Side-chain requirements of a minibinder against a DUF1667 domain-containing protein

The target was a DUF1667 domain-containing protein from Bacillota, represented by this sequence: MMKELICIVCPKGCHLKVDETNDYSVTGNSCPKGAEYGHKELVNPTRTITTTVQLLNSKERRVSVKTSCDVAKDKIFEIMQIINQVQAKAPLHRGDVLIKHICQSDADLIVTKDVD

The starting design was a minibinder of 75 residues: GLHDLNPVIIEEPAGKISSILTGMLLDPNIMIVKMRSKFYKSKKEAEEFIERFEAASVDEQMRMVLDMPNKKLHF

In silico complex, binder last:
Amino acid sequence: MMKELICIVCPKGCHLKVDETNDYSVTGNSCPKGAEYGHKELVNPTRTITTTVQLLNSKERRVSVKTSCDVAKDKIFEIMQIINQVQAKAPLHRGDVLIKHICQSDADLIVTKDVD
Amino acid sequence: GLHDLNPVIIEEPAGKISSILTGMLLDPNIMIVKMRSKFYKSKKEAEEFIERFEAASVDEQMRMVLDMPNKKLHF
């Protein structure tokens, strides 16, 4: 089956076709990185999440956080359900780990800015 | 109110697309996802947006999200 997507690795926006029946081969790309993008997006799509969590003991009501590495796309909703329940307490420092291996992934949930 | 919403930026490993979601924070049984996004032409441009977002106050983060046009969700 041929799947179609728009390559985003460069400004050209190539219309890619990925053939699931031929080892996920990619056509329509203008460069080798477009082929890599199309292949990975069908085989093992991953994403990085940046968001906020509730912050206690501070004038700020929330603090920004992110996943320390990319996570499987199909886990994002489970991960957000966990993140939405987090209550962090000030003070915090950039890099502080709020959750190790969130949702049994390789990613930690880390704070991205200092807050008092 | 707007203080009940949480911006969520979802970025591909290549750093090209940010998908911005908002959801309800106060009801664990309801997660309403609203999609706002802006295509970035390069990884550098996307990284600069994320860096500015991470440094911003919560009110500014929400303004950055709300100033984006509605787009079809890809995450």
């Amino acid at each position: 089956m041929m799947k179609e997507l728009i390559c985003i690795v460069c400004p050209k926006g190539c219309h890619l076709k990925v053939d699931e029946t031929n080892d996920y081969s990619v056509t329509g790309n203008s460069c080798p990185k477009g082929a890599e993008y199309g292949h990975k997006e069908l085989v093992n799509p991953t994403r990085t999440i940046t968001t906020t969590v509730q912050l206690l003991n501070s004038k700020e009501r929330r603090v920004s956080v992110k996943t320390s590495c990319d996570v499987a796309k199909d886990k994002i909703f489970e991960i957000m359900q966990i993140i939405n329940q987090v209550q962090a307490k000030a003070p915090l420092h950039r890099g502080d780990v709020l959750i190790k291996h969130i949702c049994q992934s390789d990613a930690d949930l880390i704070v991205t800015k200092d807050v008092d | 109110g707007l203080h009940d919403l949480n911006p969520v930026i979802i970025e591909e490993p290549a750093g090209k697309i940010s998908s911005i979601l908002t959801g309800m924070l106060l009801d664990p049984n309801i997660m309403i996802v609203k999609m706002r996004s802006k295509f970035y032409k390069s990884k550098k441009e996307a990284e600069e947006f994320i860096e500015r977002f991470e440094a911003a106050s919560v009110d500014e983060q929400m303004r950055m999200v709300l100033d984006m046009p509605n787009k079809k969700l890809h995450f």

The site centred on the target strand running from Thr48 to Thr52. The binder's first strand paired with it through backbone hydrogen bonds, while binder Asn6 bonded to target Thr51, Thr52 and Asn84. Nonpolar binder side chains, including Val8, Ile10, Met31 and Phe75, covered a helical target patch formed by Ile76, Phe77 and Met80. The loop after the binder's first strand approached target Ile8, Tyr37 and Arg47, and the binder's helices lay by target Thr50, Arg61, Arg62, Ser64 and Thr112.

All structures and outcomes described here were computed, and none came from an assay. Each mutant was made from, and compared with, the best design at that point, termed the baseline.

The predicted outcome for E12F+D59E, relative to the starting design, was a loss of binding. In the loop after the first strand, binder Glu12 had hydrogen-bonded to target Tyr37 and formed a salt bridge with target Arg47, neither of which phenylalanine can do. Binder Asp59, in the second helix, had paired with target Arg61, and glutamate kept that charge on a longer arm. The mutant could not be placed reliably on the target, and the loss could not be assigned to either substitution alone.

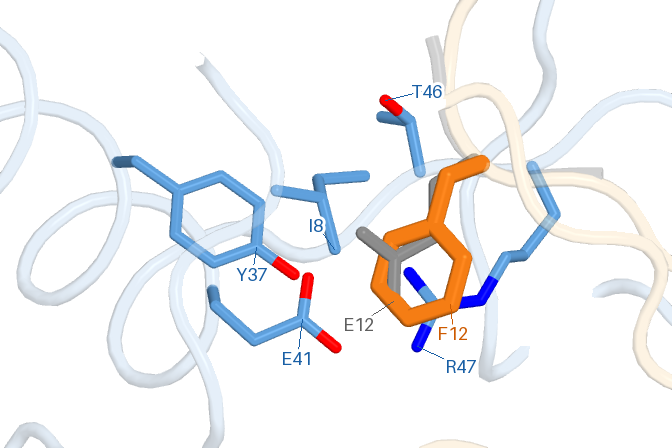
E12F beside target Ile8, Tyr37, Glu41 and Arg47, with the old side chain in gray, the new one in orange and target residues in blue. Here and below, any dashes link polar atoms that lie close in one sampled model; the discussion ignores those that don't recur across predictions.

When E11M was applied, binding was predicted to strengthen greatly. Binder residue 11, in the first strand, made the same backbone hydrogen bond to target Thr48 before and after. The changes lay elsewhere: binder Met24 settled against target Met80 and Gln81, and binder Ile50 against target Thr50, while binder Pro13 left target Thr46. Removing a charge from the paired strand may have let the binder seat better, although no contact of the new side chain explained the gain. This mutant became the baseline.

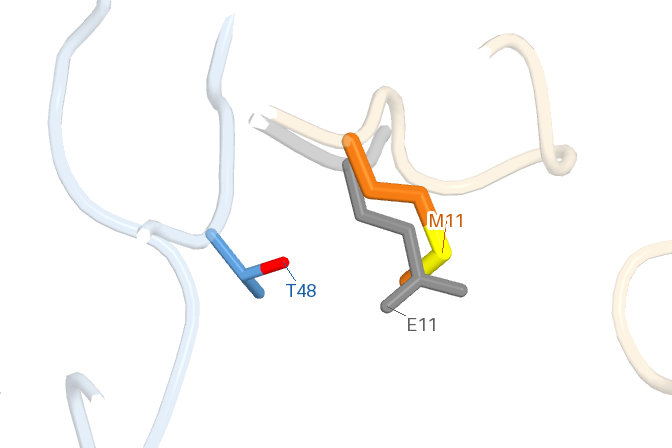
E11M shown with target Thr48.

The next substitution, E12Q, severely hurt modelled binding. Glutamine could in principle have kept the hydrogen bond to target Tyr37 and eased repulsion from nearby target Glu41, but it could not preserve the salt bridge to target Arg47. No dependable complex emerged, suggesting that the negative charge was worth more than the repulsion it cost.

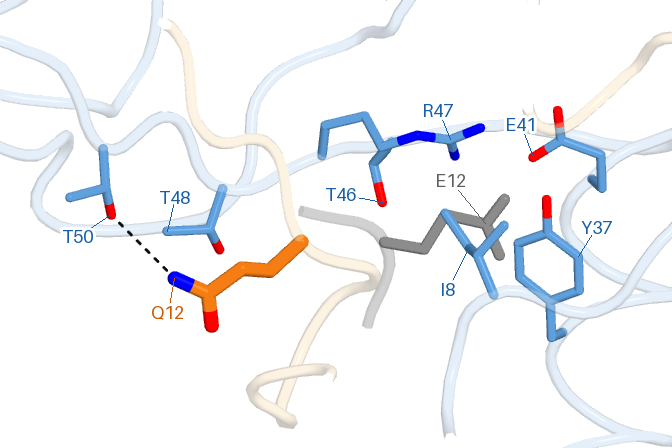
E12Q among target residues including Ile8, Tyr37, Glu41 and Arg47.

With K16E, predicted binding dropped steeply. Binder Lys16, in the same loop, had only grazed target Ile8, and the glutamate made similarly faint contact with target Val9 and Lys33. Binder Pro13 gained contact with target Thr46 and Asp70, and binder Ile17 with target Cys10, but binder Ala14 left target Ile8 and binder Met24 left target Met80 and Gln81. The charge reversal thus seemed to act indirectly.

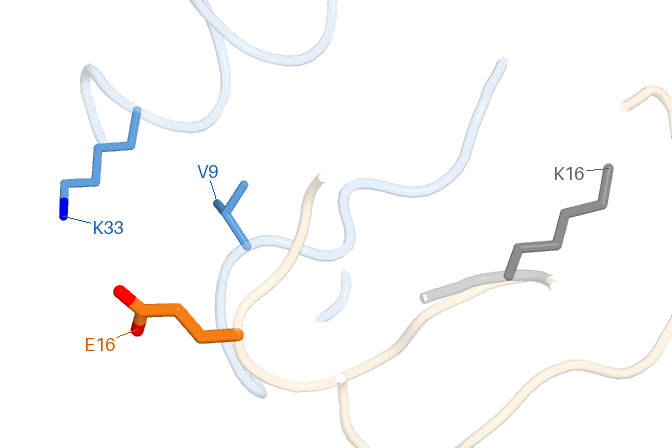
K16E near target Val9 and Lys33, with the old binder laid onto the new pose.

The N29Y mutant was expected to bind far less avidly than the baseline. Binder Asn29 sat in a loop at the rim of the helical patch, just brushing target Phe77 and Gln81. An aromatic ring might seem suited to that neighbourhood, yet the mutant had no well-defined position on the target. Tyrosine may have been too bulky, or the loop may have needed asparagine's ability to make tight turns.

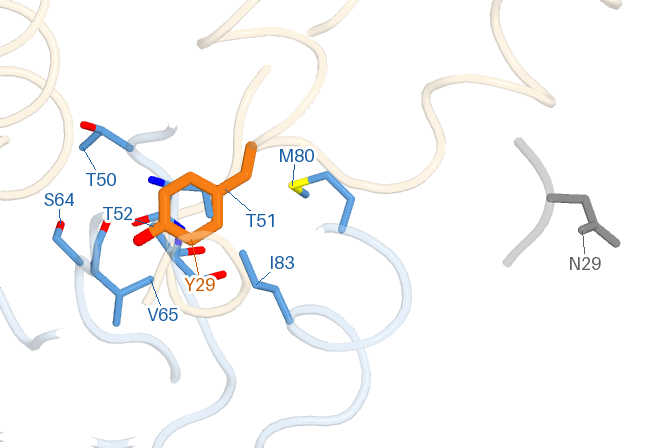
N29Y laid onto the baseline pose, with target residues including Thr50, Thr51, Ser64 and Met80.

For S18P, the computed result was a large loss of binding. Binder Ser18, a loop residue, had no persistent contact with the target, and the proline mutant gave no trustworthy arrangement of the chains. Proline restricts the backbone and may have altered the loop in this sequence, but the contacts offered no explanation.

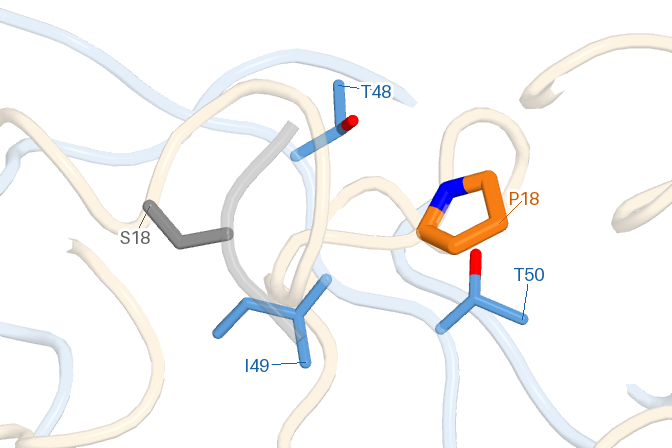
S18P laid onto the baseline pose, with target Thr48, Ile49 and Thr50.

On introducing M11I, the modelled association weakened sharply. Binder Met11 had bonded to target Thr48 through its backbone, which isoleucine could also do, yet no reliable complex was found. Evidently the benefit of methionine was not simply that of an uncharged, nonpolar residue. Its flexible, unbranched side chain may have fitted where a β-branched one did not.

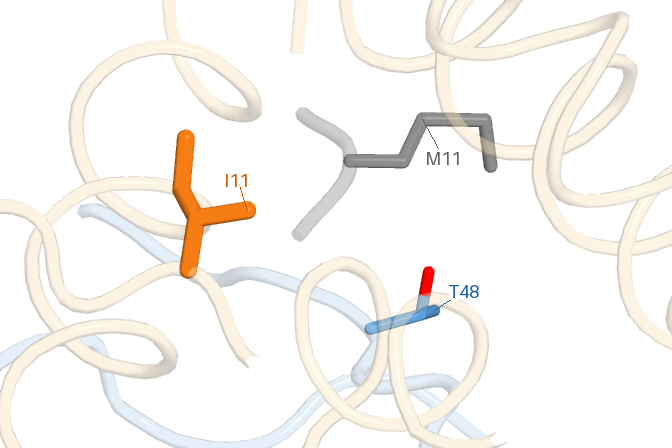
M11I laid onto the baseline pose beside target Thr48.

In the binder's first helix, E54Q badly harmed predicted binding. In the baseline, binder Glu54 formed a salt bridge with target Lys66 and rested against target Thr112. Glutamine retained the size but not the charge, and the binder's placement became uncertain. The mutant plausibly gave up the ion pair without gaining anything in return.

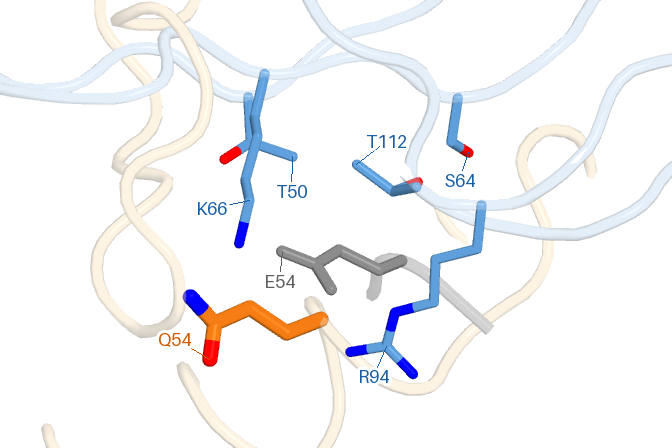
E54Q laid onto the baseline pose, with target Thr50, Ser64, Lys66, Arg94 and Thr112.

When E54L was tried, computed binding fell heavily. Leucine likewise could not pair with target Lys66, and this mutant also lacked a credible docked position. A nonpolar side chain might have suited the methyl group of target Thr112, but hydrophobicity alone appeared insufficient to replace the glutamate.

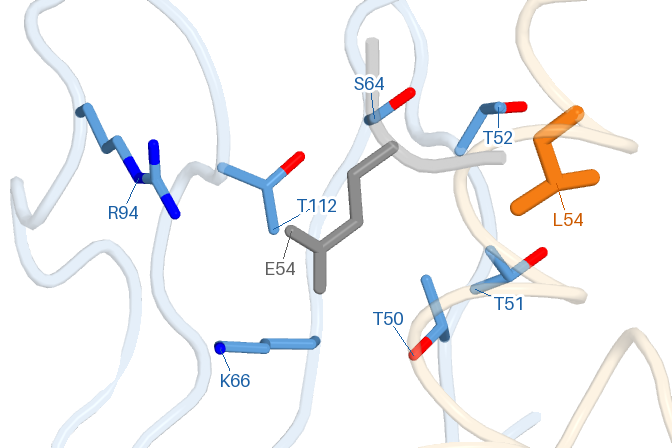
E54L laid onto the baseline pose, with target residues including Thr50, Ser64, Lys66 and Thr112.

The S18P+E54I mutant was predicted to bind more avidly than the baseline. Binder Pro18 lay against target Ile8, a nonpolar contact that serine had not made. Binder Ile54 gave up the salt bridge to target Lys66, but touched target Thr50 as well as Thr112 and formed a backbone hydrogen bond to target Ser64. The binder also shifted, bringing its Leu26 onto target Met80 and its Ile32 and Phe75 onto target Phe77, while its Met24 left target Met80 and Gln81 and its Met31 left target Phe77.

Since S18P alone had been damaging and E54I was never tested alone, the gain could be credited only to the pair. Together they may have favored a seating that proline by itself could not support. The baseline now carried E11M+S18P+E54I.

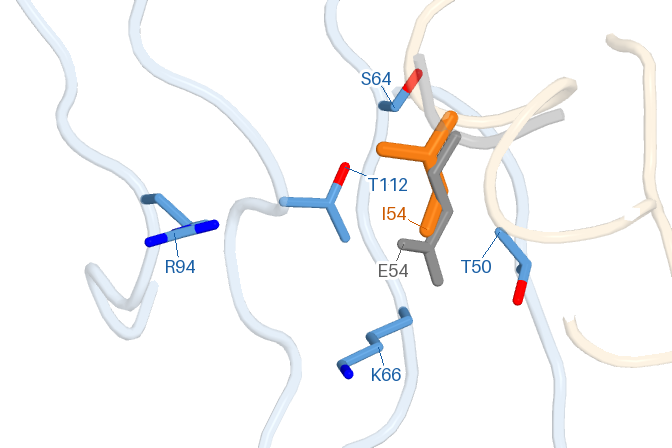
E54I shown with target Thr50, Ser64, Lys66, Arg94 and Thr112.

Against this baseline, the predicted outcome for E12Q was a large loss. Binder Glu12 still hydrogen-bonded to target Tyr37 and lay against target Arg47, close to target Glu41, although it no longer formed a salt bridge. Glutamine again left the complex unresolved. The carboxylate therefore seemed to matter even without a direct ion pair, perhaps as a stronger hydrogen-bond acceptor or through longer-range attraction to the arginine.

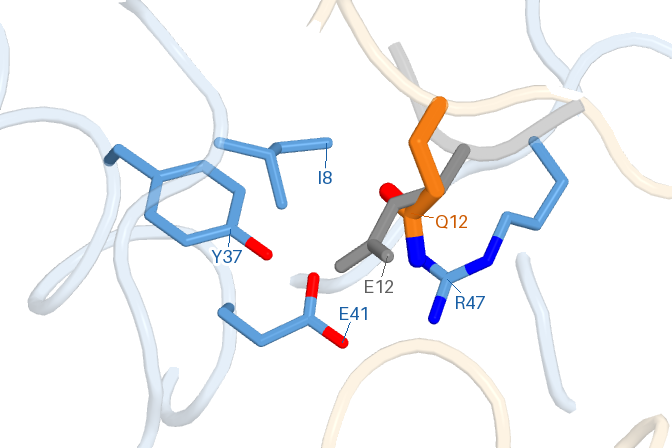
E12Q beside target Ile8, Tyr37, Glu41 and Arg47.

When N6F was applied, binding was expected to weaken greatly. Binder Asn6, in the first strand, had hydrogen-bonded to target Thr51, Thr52 and Asn84, including the backbone of Thr52. Its small amide can both donate and accept hydrogen bonds, whereas a phenyl ring is larger and offers no equivalent. Loss of this polar network probably explained why no convincing complex formed.

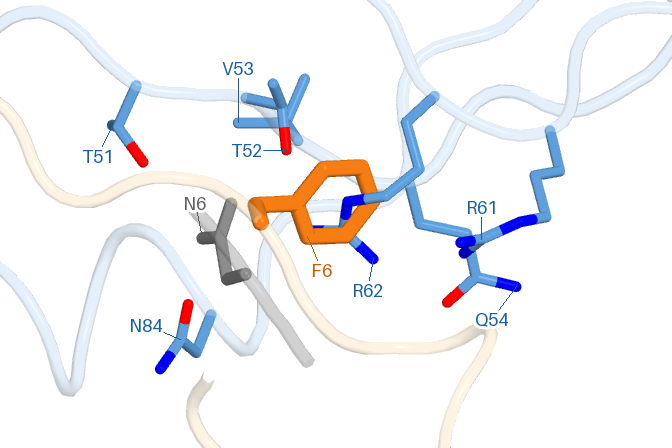
N6F laid onto the baseline pose, with target residues including Thr51, Thr52 and Asn84.

Another substitution, A14P, did substantial harm to modelled binding. Binder Ala14, in the loop after the first strand, had no lasting target contact in this baseline, so no lost contact accounted for the mutant's uncertain placement. A proline directly after binder Pro13 may have forced the loop into an unsuitable shape.

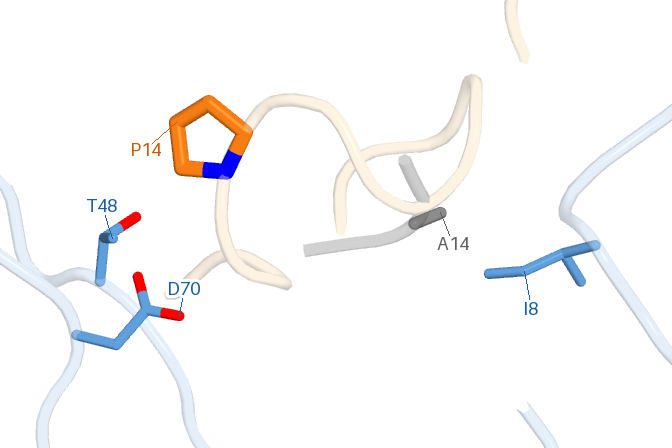
A14P laid onto the baseline pose, with target Ile8, Thr48 and Asp70.

With E12Q+A14P, predicted binding dropped sharply. The combination removed the binder's charge beside target Tyr37 and Arg47 and stiffened the adjoining loop, and it yielded no reliable binding geometry. Each substitution had been damaging alone, and neither rescued the other.

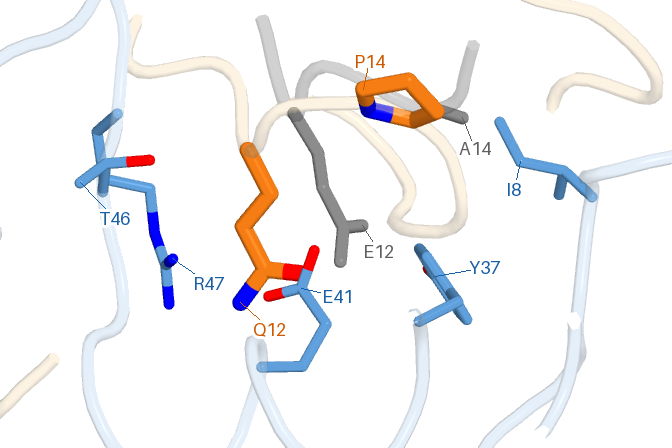
E12Q+A14P shown with target Ile8, Tyr37, Glu41, Thr46 and Arg47.

The F53M mutant was computed to bind much less avidly than the baseline. Binder Phe53, in the first helix, had rested on Thr50 of the central target strand, and with methionine the binder could not be positioned with any certainty. Methionine is also nonpolar, so the broad, rigid ring was probably what mattered, whether for covering the threonine or for supporting the binder's own fold.

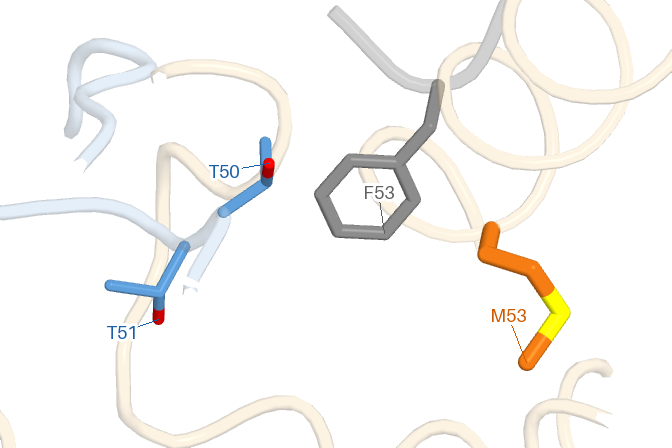
F53M laid onto the baseline pose beside target Thr50 and Thr51.

The modelled outcome for A14P+M62I was a large loss of binding. Binder Ala14 had no regular partner on the target, and binder Met62, in the second helix, only skimmed target Arg61. The mutant produced no dependable complex. Because A14P had done the same alone, little could be inferred about M62I except that it failed to compensate.

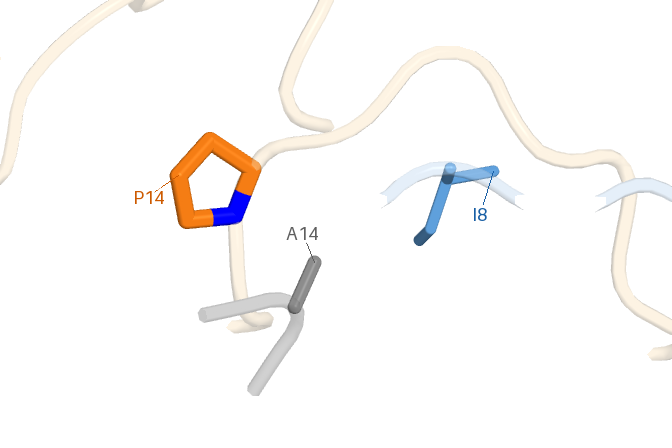
A14P laid onto the baseline pose, with target Ile8.

When K16E was applied to this baseline, predicted binding weakened markedly. Neither lysine nor glutamate at this binder position held a stable contact with the target, but the binder moved to a different pose. Direct contacts did not explain the loss. Its recurrence in both backgrounds suggested an effect of charge on loop shape or on longer-range electrostatics.

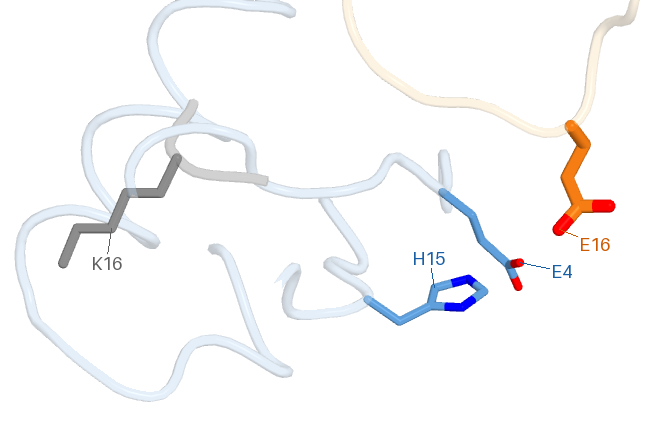
K16E with target Glu4 and His15, the old binder laid onto the new pose.

The pair I17V+F53Q greatly impaired computed binding. Binder Ile17, in the loop, had lightly touched target Ile8 and Val9, and valine shortened its reach. Glutamine replaced the binder's ring over target Thr50 with a polar amide, and the mutant found no secure placement. The earlier F53M result made loss of the ring a plausible cause, although these two substitutions were not separated.

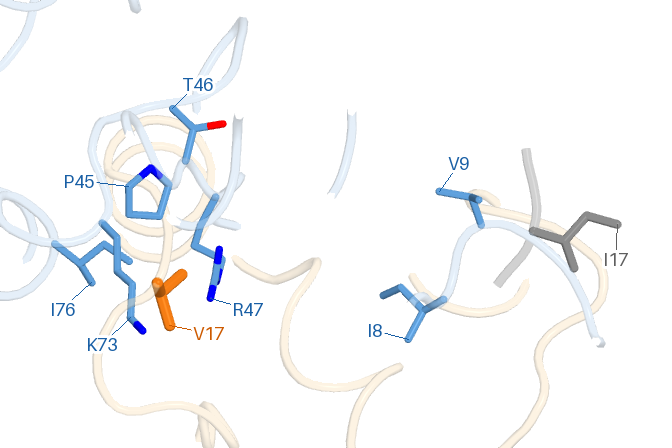
I17V laid onto the baseline pose, with target residues including Ile8, Val9, Thr46 and Arg47.

When I20E was tried, binding fell steeply in the prediction. Binder Ile20, in the second strand, had been in nonpolar contact with target Ile8, as had binder Pro18 and Phe39. Glutamate left no well-supported complex, probably because a carboxylate is costly to strip of water and gains little from an isoleucine partner. The baseline was retained.

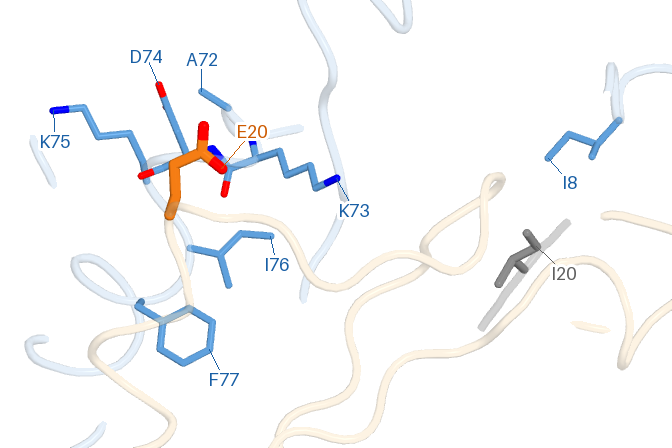
I20E laid onto the baseline pose, with target residues including Ile8, Lys73, Ile76 and Phe77.

The best design overall carried E11M+S18P+E54I. It was predicted to bind far better than the starting design, and its interface was modelled with confidence.

Its sequence was: GLHDLNPVIIMEPAGKIPSILTGMLLDPNIMIVKMRSKFYKSKKEAEEFIERFIAASVDEQMRMVLDMPNKKLHF

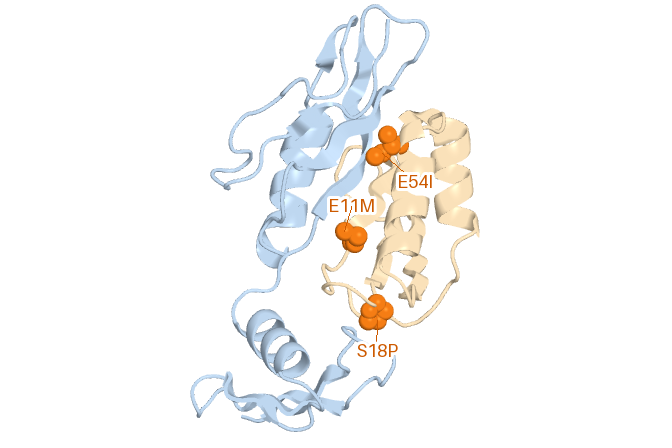
The whole final complex, with the target in pale blue, the binder in pale orange and the side chains changed by E11M+S18P+E54I as orange spheres.

Taken together, the predictions favored a binder that paired a strand with target Thr48 to Thr52 and secured it with polar side chains at both ends. At binder position 6 this meant the small amide of asparagine, facing target Thr51, Thr52 and Asn84. At position 12 it meant the charged carboxylate of glutamate, facing target Tyr37 and Arg47. Between them, position 11 did better with methionine than with glutamate or isoleucine.

Around that strand, the predictions favored nonpolar cover. Binder Val8, Ile10, Leu26, Ile30, Ile32 and Phe75 lay over target Ile76, Phe77 and Met80, although these positions were not varied. Binder Pro18, Ile20 and Phe39 gathered around target Ile8, while aromatic Phe53 and Ile54 of the binder covered target Thr50. The evidence supported binder Pro18 and Ile54 only as a pair, and with serine at position 18, glutamate at 54 was preferred to glutamine or leucine.

The predictions argued against neutralising binder Glu12, replacing the ring of Phe53, adding negative charge at binder positions 16 or 20, placing a bulky aromatic residue at 6 or 29, and putting proline at 14. Positions 14, 16 and 29 had little or no contact with the target when changed, so the predictions favored preserving the binder's loops as carefully as the side chains that met the target directly.